Side chains at the interface of a curlin minibinder

A phenylalanine lies exposed on a strand of this target, with tyrosines and acidic side chains for neighbors. The target is curlin from Microbulbifer sp. A4B17, possibly just one domain of it, and the binder is a 92-residue miniprotein. All structures and binding outcomes here are computed, and none is measured.

Target sequence: MMKNIAPLSAGTALAIISHGAIADSNTATVYQEGISNTATAVQSDPTATNNTIDQTQIGDNNTSYAEQSANSDGGTIIHIQTGDMNNAESYQDNSVGAYIEINQGDNNQYVFTNQSFIDGSSMSITQDGDGQTAIANQVGTANIGNIFQ

Starting binder: SEIEELAEKLREALPDWEVEAKENAFKVELTSKKDPKKKVVIRISRASKYGHGFASDPEGNTVQLGKGERPKGKPLITDEFFEKAVEFIRKQ

Predicted structure:
């Protein structure tokens, strides 16, 4: 029997905001399992091209917001939330090859990540405690940031 | 909205800059009227518990405008936030 994803539970919200235009070549993928999760992926700026957003929420009351806006090209934002009451917000603008990866493994975690005027810089943030806060702002070329909590 | 209010205050303080509020993105974009290569992006956290904000430019300069937790009911855009933003933009 081919494995299928179970139907979403009541109260799970899914919002994908993408132009979907072939010329823009942006991709947004959202997976939600549990109760009262909110995921928003925004790639609607006409100058945003070749970008990827991938959001996974497994648990309850998680919030995920990812935006690739003006002059973002080849950007990646990955949010993985496995727990409850986690909040991740990530932003990319005026950037080429910008990379954000967020992994929140427990509860009541918060992360804010901004990348502006990037050329090939990356940020990786992992939170495995409760009530952890991570705040990252990155500008410039070939910078690598890592936060482990 | 606090984002529109910030943009209005910035227009008043910085008449040589085009200021565009992107309310849904919690962002303000500024472009110099005298030199379109001079740009500033002000990015603000969407989380109501925190008052984080950053201003950045294309040369890789940045300044933190707001920080830490903010008590419920207190404004995100404080006088200090605004003064730091104006100072950063005027140095462009």
């Amino acid at each position: 029997m081919m494995k299928n994803i179970a139907p979403l539970s009541a109260g799970t919200a899914l919002a994908i905001i993408s132009h979907g235009a072939i010329a823009d070549s942006n991709t947004a993928t959202v997976y939600q399992e549990g109760i009262s999760n909110t995921a928003t992926a925004v790639q609607s700026d006409p100058t945003a091209t070749n970008n990827t957003i991938d959001q996974t929420q497994i648990g309850d009351n998680n919030t995920s917001y990812a935006e690739q806006s003006a002059n973002s090209d080849g950007g990646t934002i990955i949010h993985i939330q496995t727990g409850d009451m986690n909040n991740a917000e990530s932003y990319q603008d005026n950037s080429v090859g910008a990379y954000i990866e967020i992994n929140q493994g427990d509860n009541n975690q918060y992360v804010f990540t901004n990348q502006s005027f990037i050329d090939g810089s990356s940020m990786s943030i992992t939170q495995d405690g409760d009530g952890q806060t991570a705040i990252a702002n990155q500008v410039g070329t070939a910078n690598i940031g890592n936060i482990f909590q | 909205s606090e984002i529109e209010e910030l943009a209005e205050k910035l227009r008043e303080a910085l008449p040589d800059w085009e200021v565009e509020a992107k309310e849904n993105a919690f962002k303000v974009e500024l472009t110099s009227k005298k030199d379109p290569k001079k740009k500033v992006v002000i990015r603000i956290s969407r989380a109501s518990k925190y008052g984080h904000g950053f201003a950045s430019d294309p040369e890789g300069n940045t300044v933190q405008l707001g920080k830490g937790e903010r008590p419920k009911g207190k404004p995100l855009i404080t006088d200090e936030f605004f003064e730091k933003a104006v100072e950063f933009i005027r140095k462009q």

That phenylalanine is the target's F112. The site also includes Y65, Y91, Y110 and F117, the acids E67, E89 and D93, and I135 and N137. Each trial makes one or more swaps in the running best, initially the starting binder, and is compared with it.

Trial 1 is S56R, at a strand serine that rests against target F117. Predicted affinity decreases sharply. The binder no longer settles into a reliable placement, so its new contacts are unknown. Arginine may simply be too long for the space.

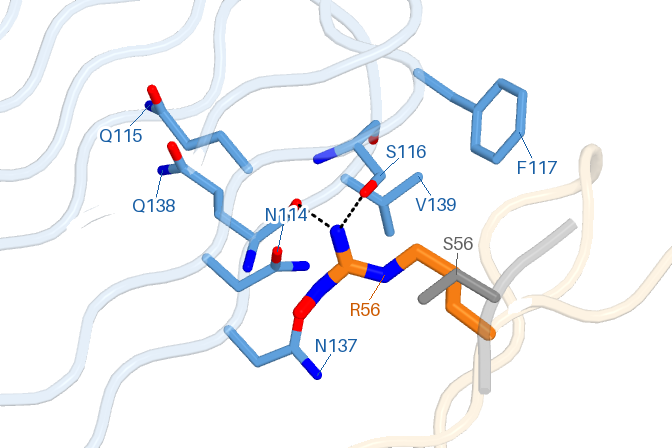
S56R near target N114, F117 and N137, with the old side chain gray, the new one orange and target residues blue. Dashes in these pictures mark polar contacts in a single prediction; the text follows the consensus of the predictions, so the two can differ.

Trial 2 makes the swap D57P on the same strand, where the aspartate only grazes target F117 and V139. Computed binding goes down a long way, and the complex becomes uncertain. With so little contact to lose, the likelier cause is the backbone: proline lacks an amide hydrogen and often disrupts strands.

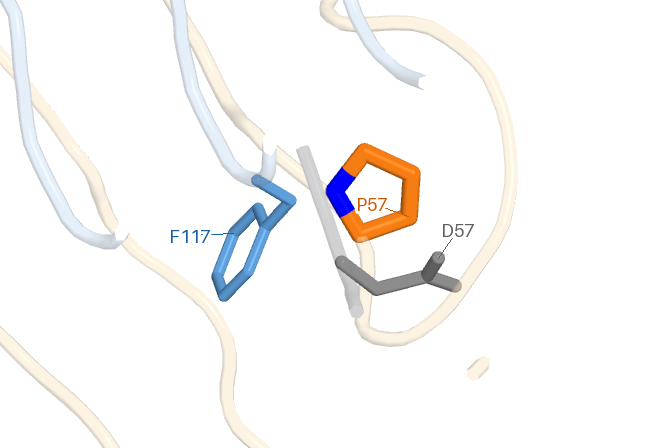
D57P beside target F117.

Trial 3 combines A25S+R43Y+R46Y. Loop residue A25 brushes target E67 and Y91. On a strand, R43 lies against target Y91, F112 and N114 and forms a salt bridge with D93. R46, in a loop, leans on target Y65 and Y91 while its backbone hydrogen-bonds to E89. The variant is expected to be a much weaker binder. It has no dependable docking, and this trial alone cannot apportion the blame.

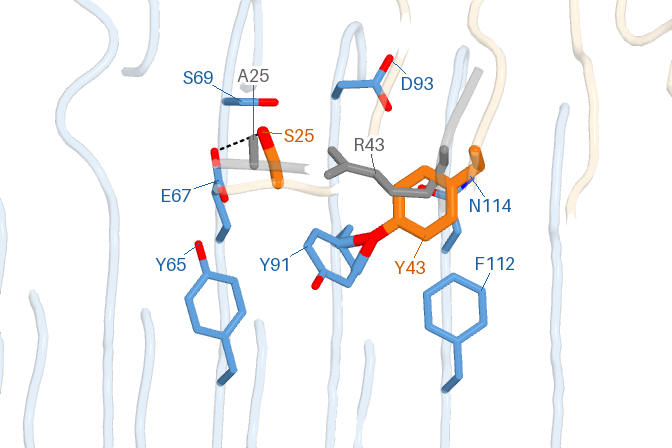
R43Y and A25S among target E67, Y91, D93 and F112.

Trial 4 takes R43Y alone, replacing the arginine that spans target Y91, F112, N114 and D93. The swap is predicted to be strongly deleterious, with no trustworthy bound structure. Arginine can lie along aromatic rings and still reach an acid with its charged tip, and a stiff, neutral tyrosine probably cannot do both jobs.

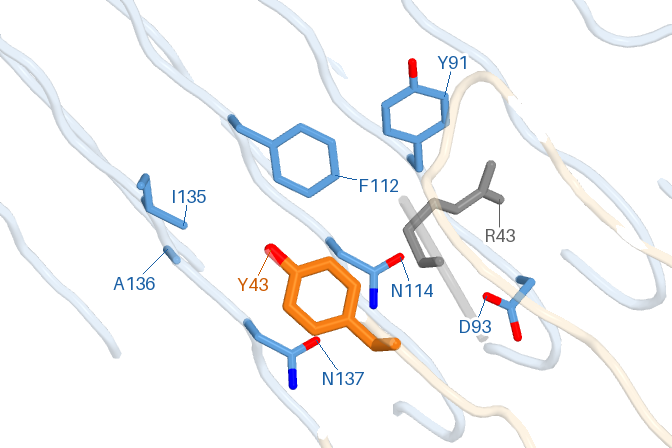
R43Y with target Y91, D93, F112 and N114.

Trial 5 is N24D+R43I+R46P. Loop residue N24 has a glancing contact with target Y65, and the two arginines cover Y65, Y91 and F112. Predicted affinity decreases, and the binder's position is unresolved. Removing two positive charges and adding a negative one plausibly suits this acidic surface poorly, though the effects cannot be separated.

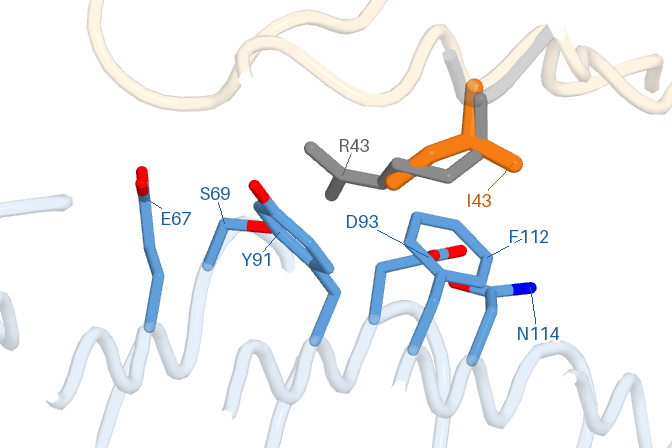
R43I facing target Y91, D93, F112 and N114.

In trial 6 the swaps are K27L+R43H+S56T. Strand residue K27 hydrogen-bonds to target S69, R43 pairs with D93, and S56 meets F117. Computed binding goes down, again without a credible complex. Leucine cannot make the lysine's hydrogen bond and histidine is shorter than arginine and mostly uncharged, so there are several possible causes.

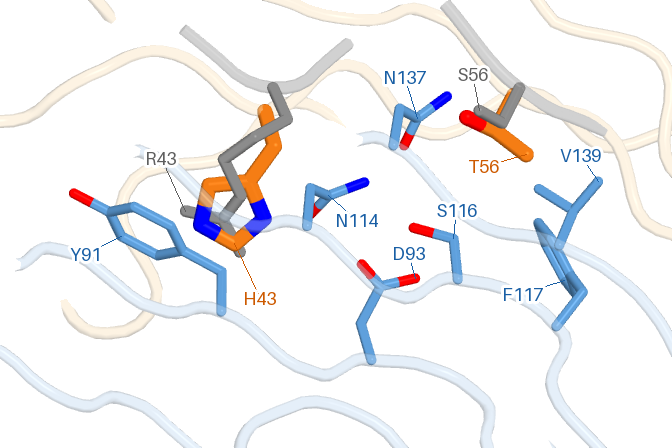
R43H and S56T near target Y91, D93, N114 and F117.

Trial 7 isolates R46Y, at the loop arginine that lies along target Y65 and Y91 and bonds to E89 through its backbone. Predicted affinity decreases steeply, and no bound arrangement is convincing. A slender, positive side chain seems to fit beside these tyrosines and the acid better than another ring does.

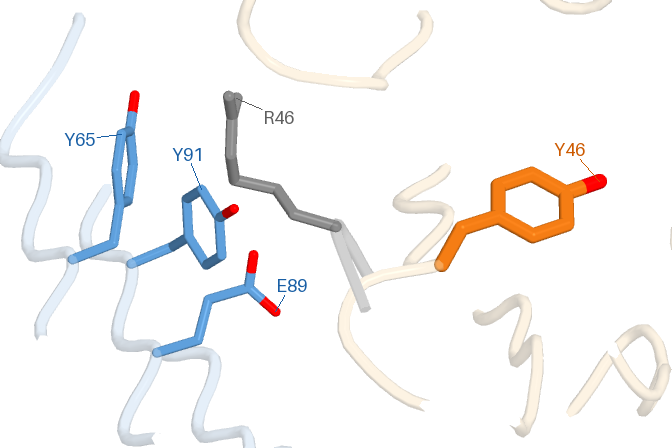
R46Y beside target Y65, E89 and Y91.

Trial 8 is F54N, at a strand phenylalanine that covers target F112, I135 and N137. This design is expected to be a weaker binder. Its docking is uncertain, but a small polar amide would presumably leave much of the hydrophobic F112 and I135 surface uncovered.

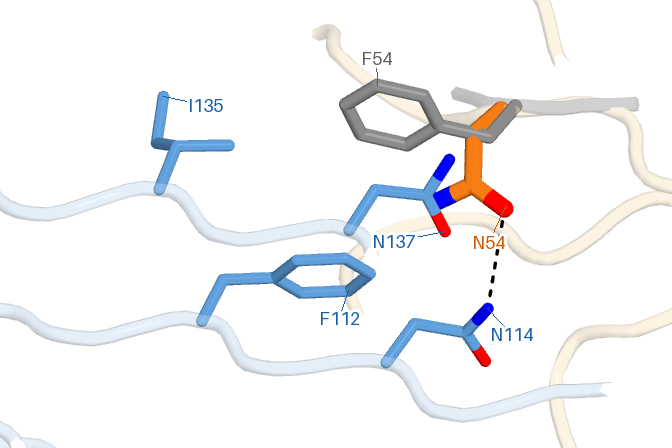
F54N opposite target F112, I135 and N137.

Trial 9 takes A25S alone, at the alanine that skims target E67 and Y91. Predicted affinity increases, and this becomes the running best. The serine hydrogen-bonds to E67, and binder H52 gains contact with target F112. A hydroxyl probably gives the acid a partner for very little added bulk. The result also points to the arginine swaps as the trouble in trial 3.

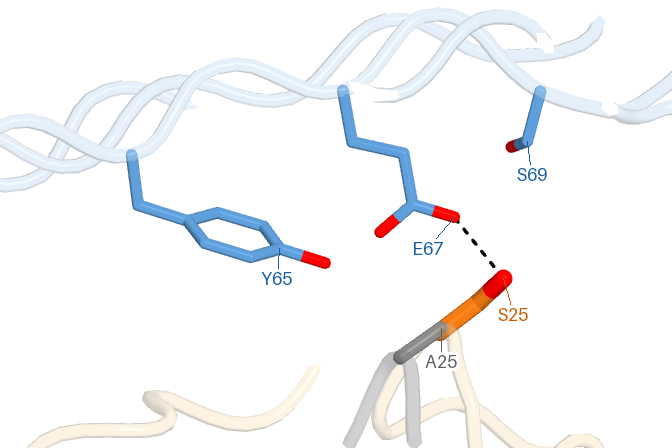
A25S near target Y65, E67 and S69.

Trial 10 applies R43T+A47K+Y50L. R43 lies on target Y91, F112 and N114, and loop residues A47 and Y50 both touch Y110. The combination is predicted to be deleterious. T43 reaches only N114, K47 still meets Y110, and L50 has no lasting contact. Binder K27 moves from target S69 to D93 and N114, while binder H52 loses its packing with Y110 and F112. Thinner coverage of the target's rings is the likely cost, though no single swap can be blamed.

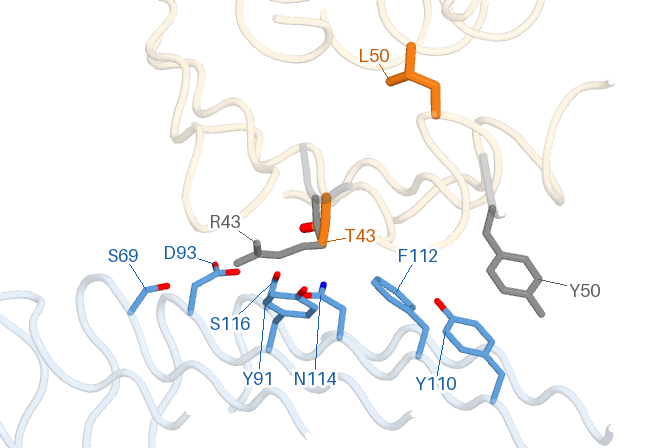
R43T and Y50L with target Y91, Y110, F112 and N114.

Trial 11 is H52F. This loop histidine hydrogen-bonds to target Y110 and sits against Y110, F112 and I135. Computed binding goes up, so the swap joins A25S in the running best. Phenylalanine gives up the hydrogen bond but keeps all those neighbors, and binder R43 gains a salt bridge with target E67. This patch apparently rewards a nonpolar ring more than a polar bond.

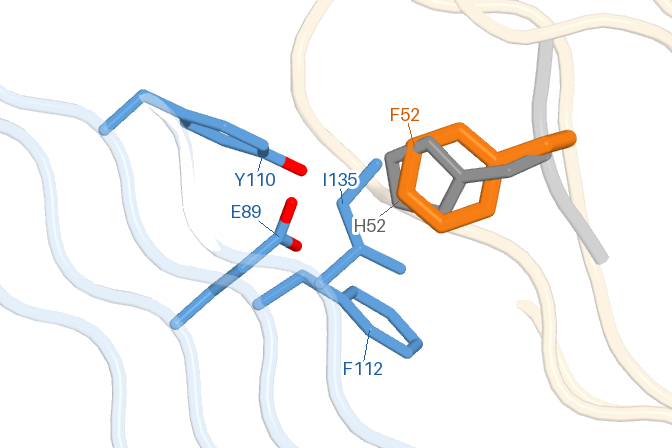
H52F against target Y110, F112 and I135.

Trial 12 makes the swap A47S, where the alanine nestles against target Y110. Predicted affinity decreases. Serine keeps that contact, but the bridge from binder R43 to target E67 disappears. The local contacts explain little here; perhaps the hydroxyl is costly to bury without a new partner.

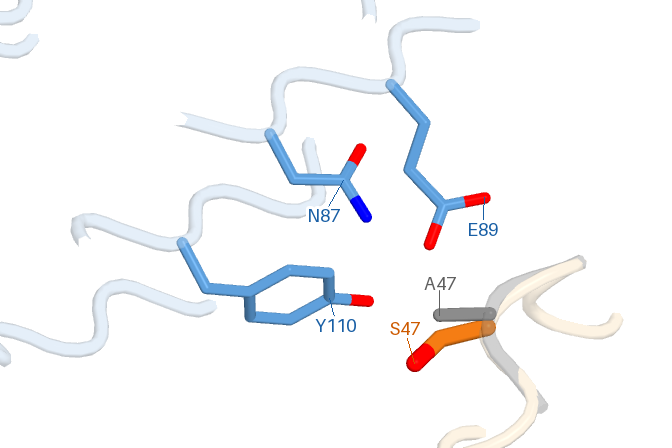
A47S near target N87, E89 and Y110.

Trial 13 is S45P, at a loop serine that hydrogen-bonds to target E89 and Y110 and touches F112. The swap is predicted to be neutral and is not kept. Proline retains only the F112 contact, and binder F52 loses Y110. In return, the backbone of binder A47 bonds to E89, and binder R43 trades target E67 for D93 and a hydrogen bond to N114. Gains and losses seem to cancel.

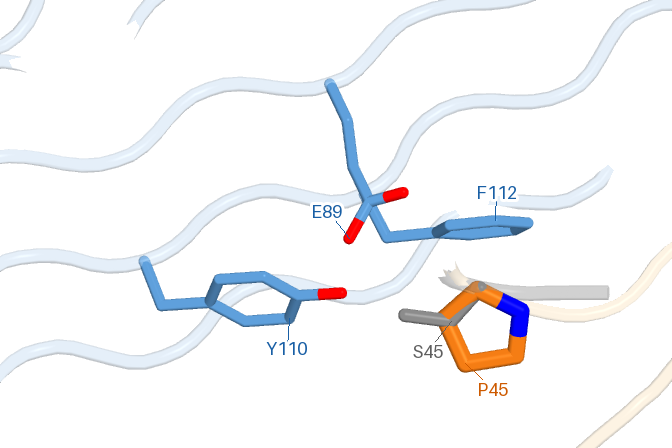
S45P with target E89, Y110 and F112.

Trial 14 brings together N24R+V41I+S45N. N24 grazes target Y65, strand residue V41 contacts D93 and F117, and S45 bonds to E89 and Y110 beside F112. The result is expected to be a weaker binder. R24 still only brushes Y65, I41 keeps just F117, and N45 keeps just F112. Binder K27 and R43 both pair with target D93, R43 leaving E67, but binder E29 also comes close to D93. That repulsion and the lost hydrogen bonds may each contribute.

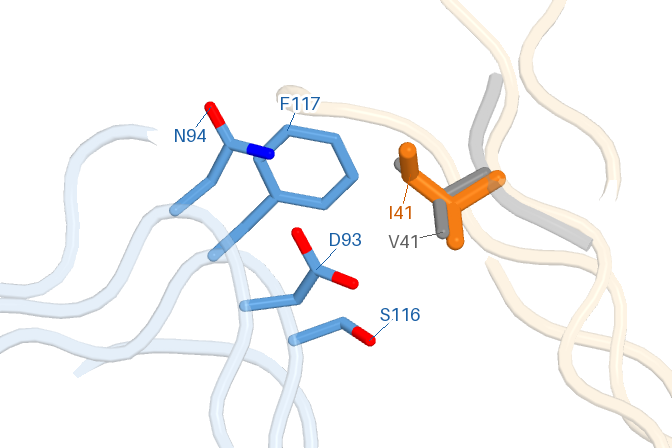
V41I near target D93, N94 and F117.

Trial 15 is K39R, at a strand lysine in slight contact with target F117. Computed binding is essentially unchanged, and the running best stands. The arginine hydrogen-bonds to target N94, but an exposed bond like this may be worth little more than the bonds to water it replaces.

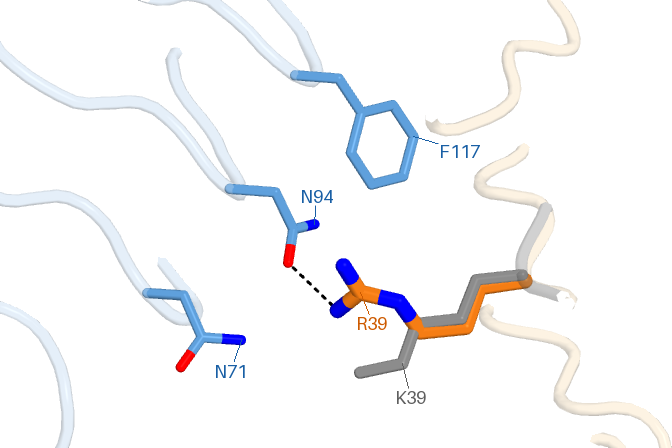
K39R near target N71, N94 and F117.

Trial 16 combines S45P+R46K+T62N. S45 bonds to target E89 and Y110 and touches F112, while R46 lies on Y65 and Y91 with its backbone bonded to E89. Strand residue T62 hydrogen-bonds to target N137 and contacts V139. Predicted affinity increases, and all three swaps enter the running best.

P45 keeps F112, K46 keeps Y65 and the backbone bond but releases Y91, and N62 preserves the threonine's contacts. Binder F26 now rests on target Y65 and Y91, and the backbone of binder N24 bonds to Y65, although R43 loses E67. The smaller lysine may make room for F26. Since S45P alone is neutral, the gain probably needs at least one of the other swaps, but neither is isolated.

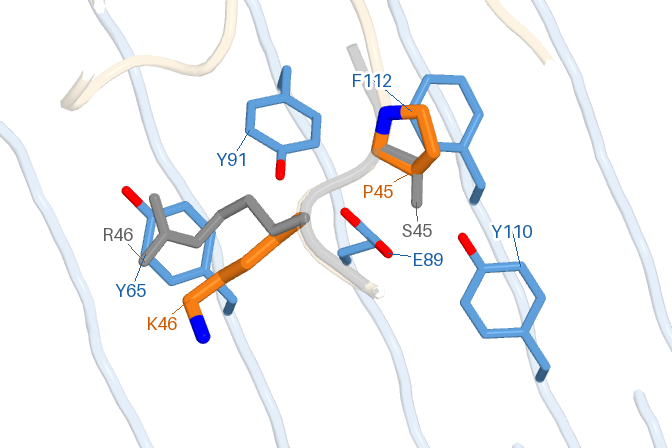
R46K and S45P with target Y65, E89, Y91 and F112.

Trial 17 is R43H+P45G+K46Q. R43 now contacts target Y91 and F112, bridges to D93 and hydrogen-bonds to N114. P45 sits on F112, and K46 meets Y65 and, through its backbone, E89. Computed binding goes down heavily, leaving no reliable placement. The swaps remove two positive charges and loosen the loop, and any of these changes could matter.

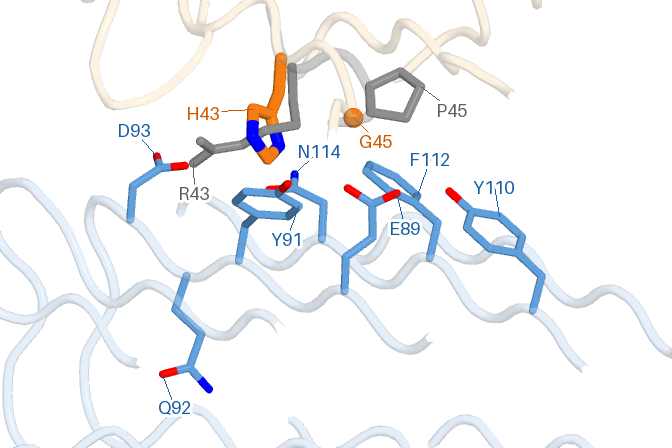
R43H and P45G near target E89, Y91, D93 and F112.

Trial 18 takes P45G alone, removing the ring that rests on target F112. It is predicted to be strongly deleterious. Glycine makes only faint contact with E89 and F112, and binder N62 loses its hydrogen bond to target N137. Serine and proline both offer F112 a side chain, whereas glycine offers none and probably makes the loop too mobile.

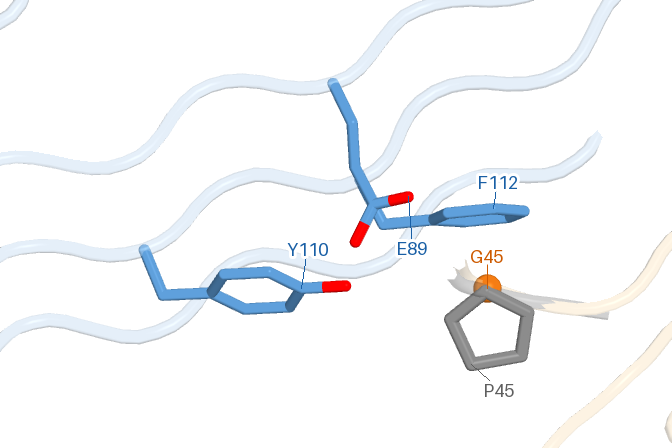
P45G beside target E89, Y110 and F112.

The best design overall comes from trial 16 and carries A25S+S45P+R46K+H52F+T62N. It is expected to be a much stronger binder than the start, and its modelled interface is a confident one.

Final binder: SEIEELAEKLREALPDWEVEAKENSFKVELTSKKDPKKKVVIRIPKASKYGFGFASDPEGNNVQLGKGERPKGKPLITDEFFEKAVEFIRKQ

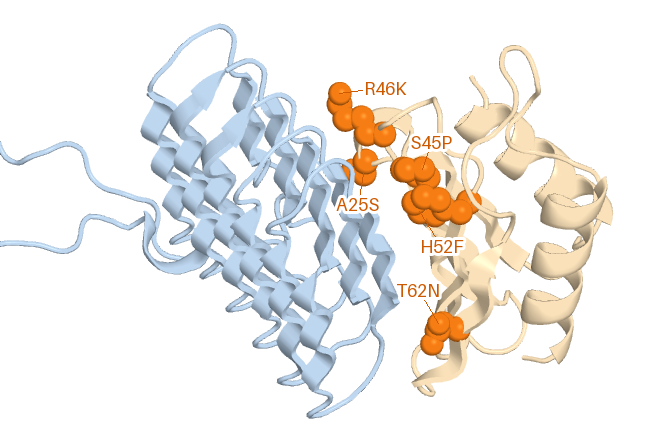
The final complex, with the target pale blue, the binder pale orange and the side chains that differ from the start as orange spheres.

The predictions favor a binder that covers the target's aromatic rings and supplies partners for the acids around them. Target F112 and I135 want nonpolar rings, here binder F52 and F54, with F52, A47 and Y50 also covering Y110. Arginine is favored at binder position 43, where it reaches across Y91 and F112 to D93. Position 46 suits lysine or arginine beside target Y65, position 45 suits proline or serine against F112, and position 25 suits a small hydrogen-bond donor for E67. At position 62, asparagine or threonine bonds to target N137.

The predictions argue against tyrosine at binder position 43 or 46, glycine at 45, serine at 47, asparagine at 54, arginine at 56 and proline at 57. They also give no reason to chase hydrogen bonds for their own sake, since the one added at position 39 leaves computed binding unchanged, and the one at position 52 is profitably traded for a nonpolar ring.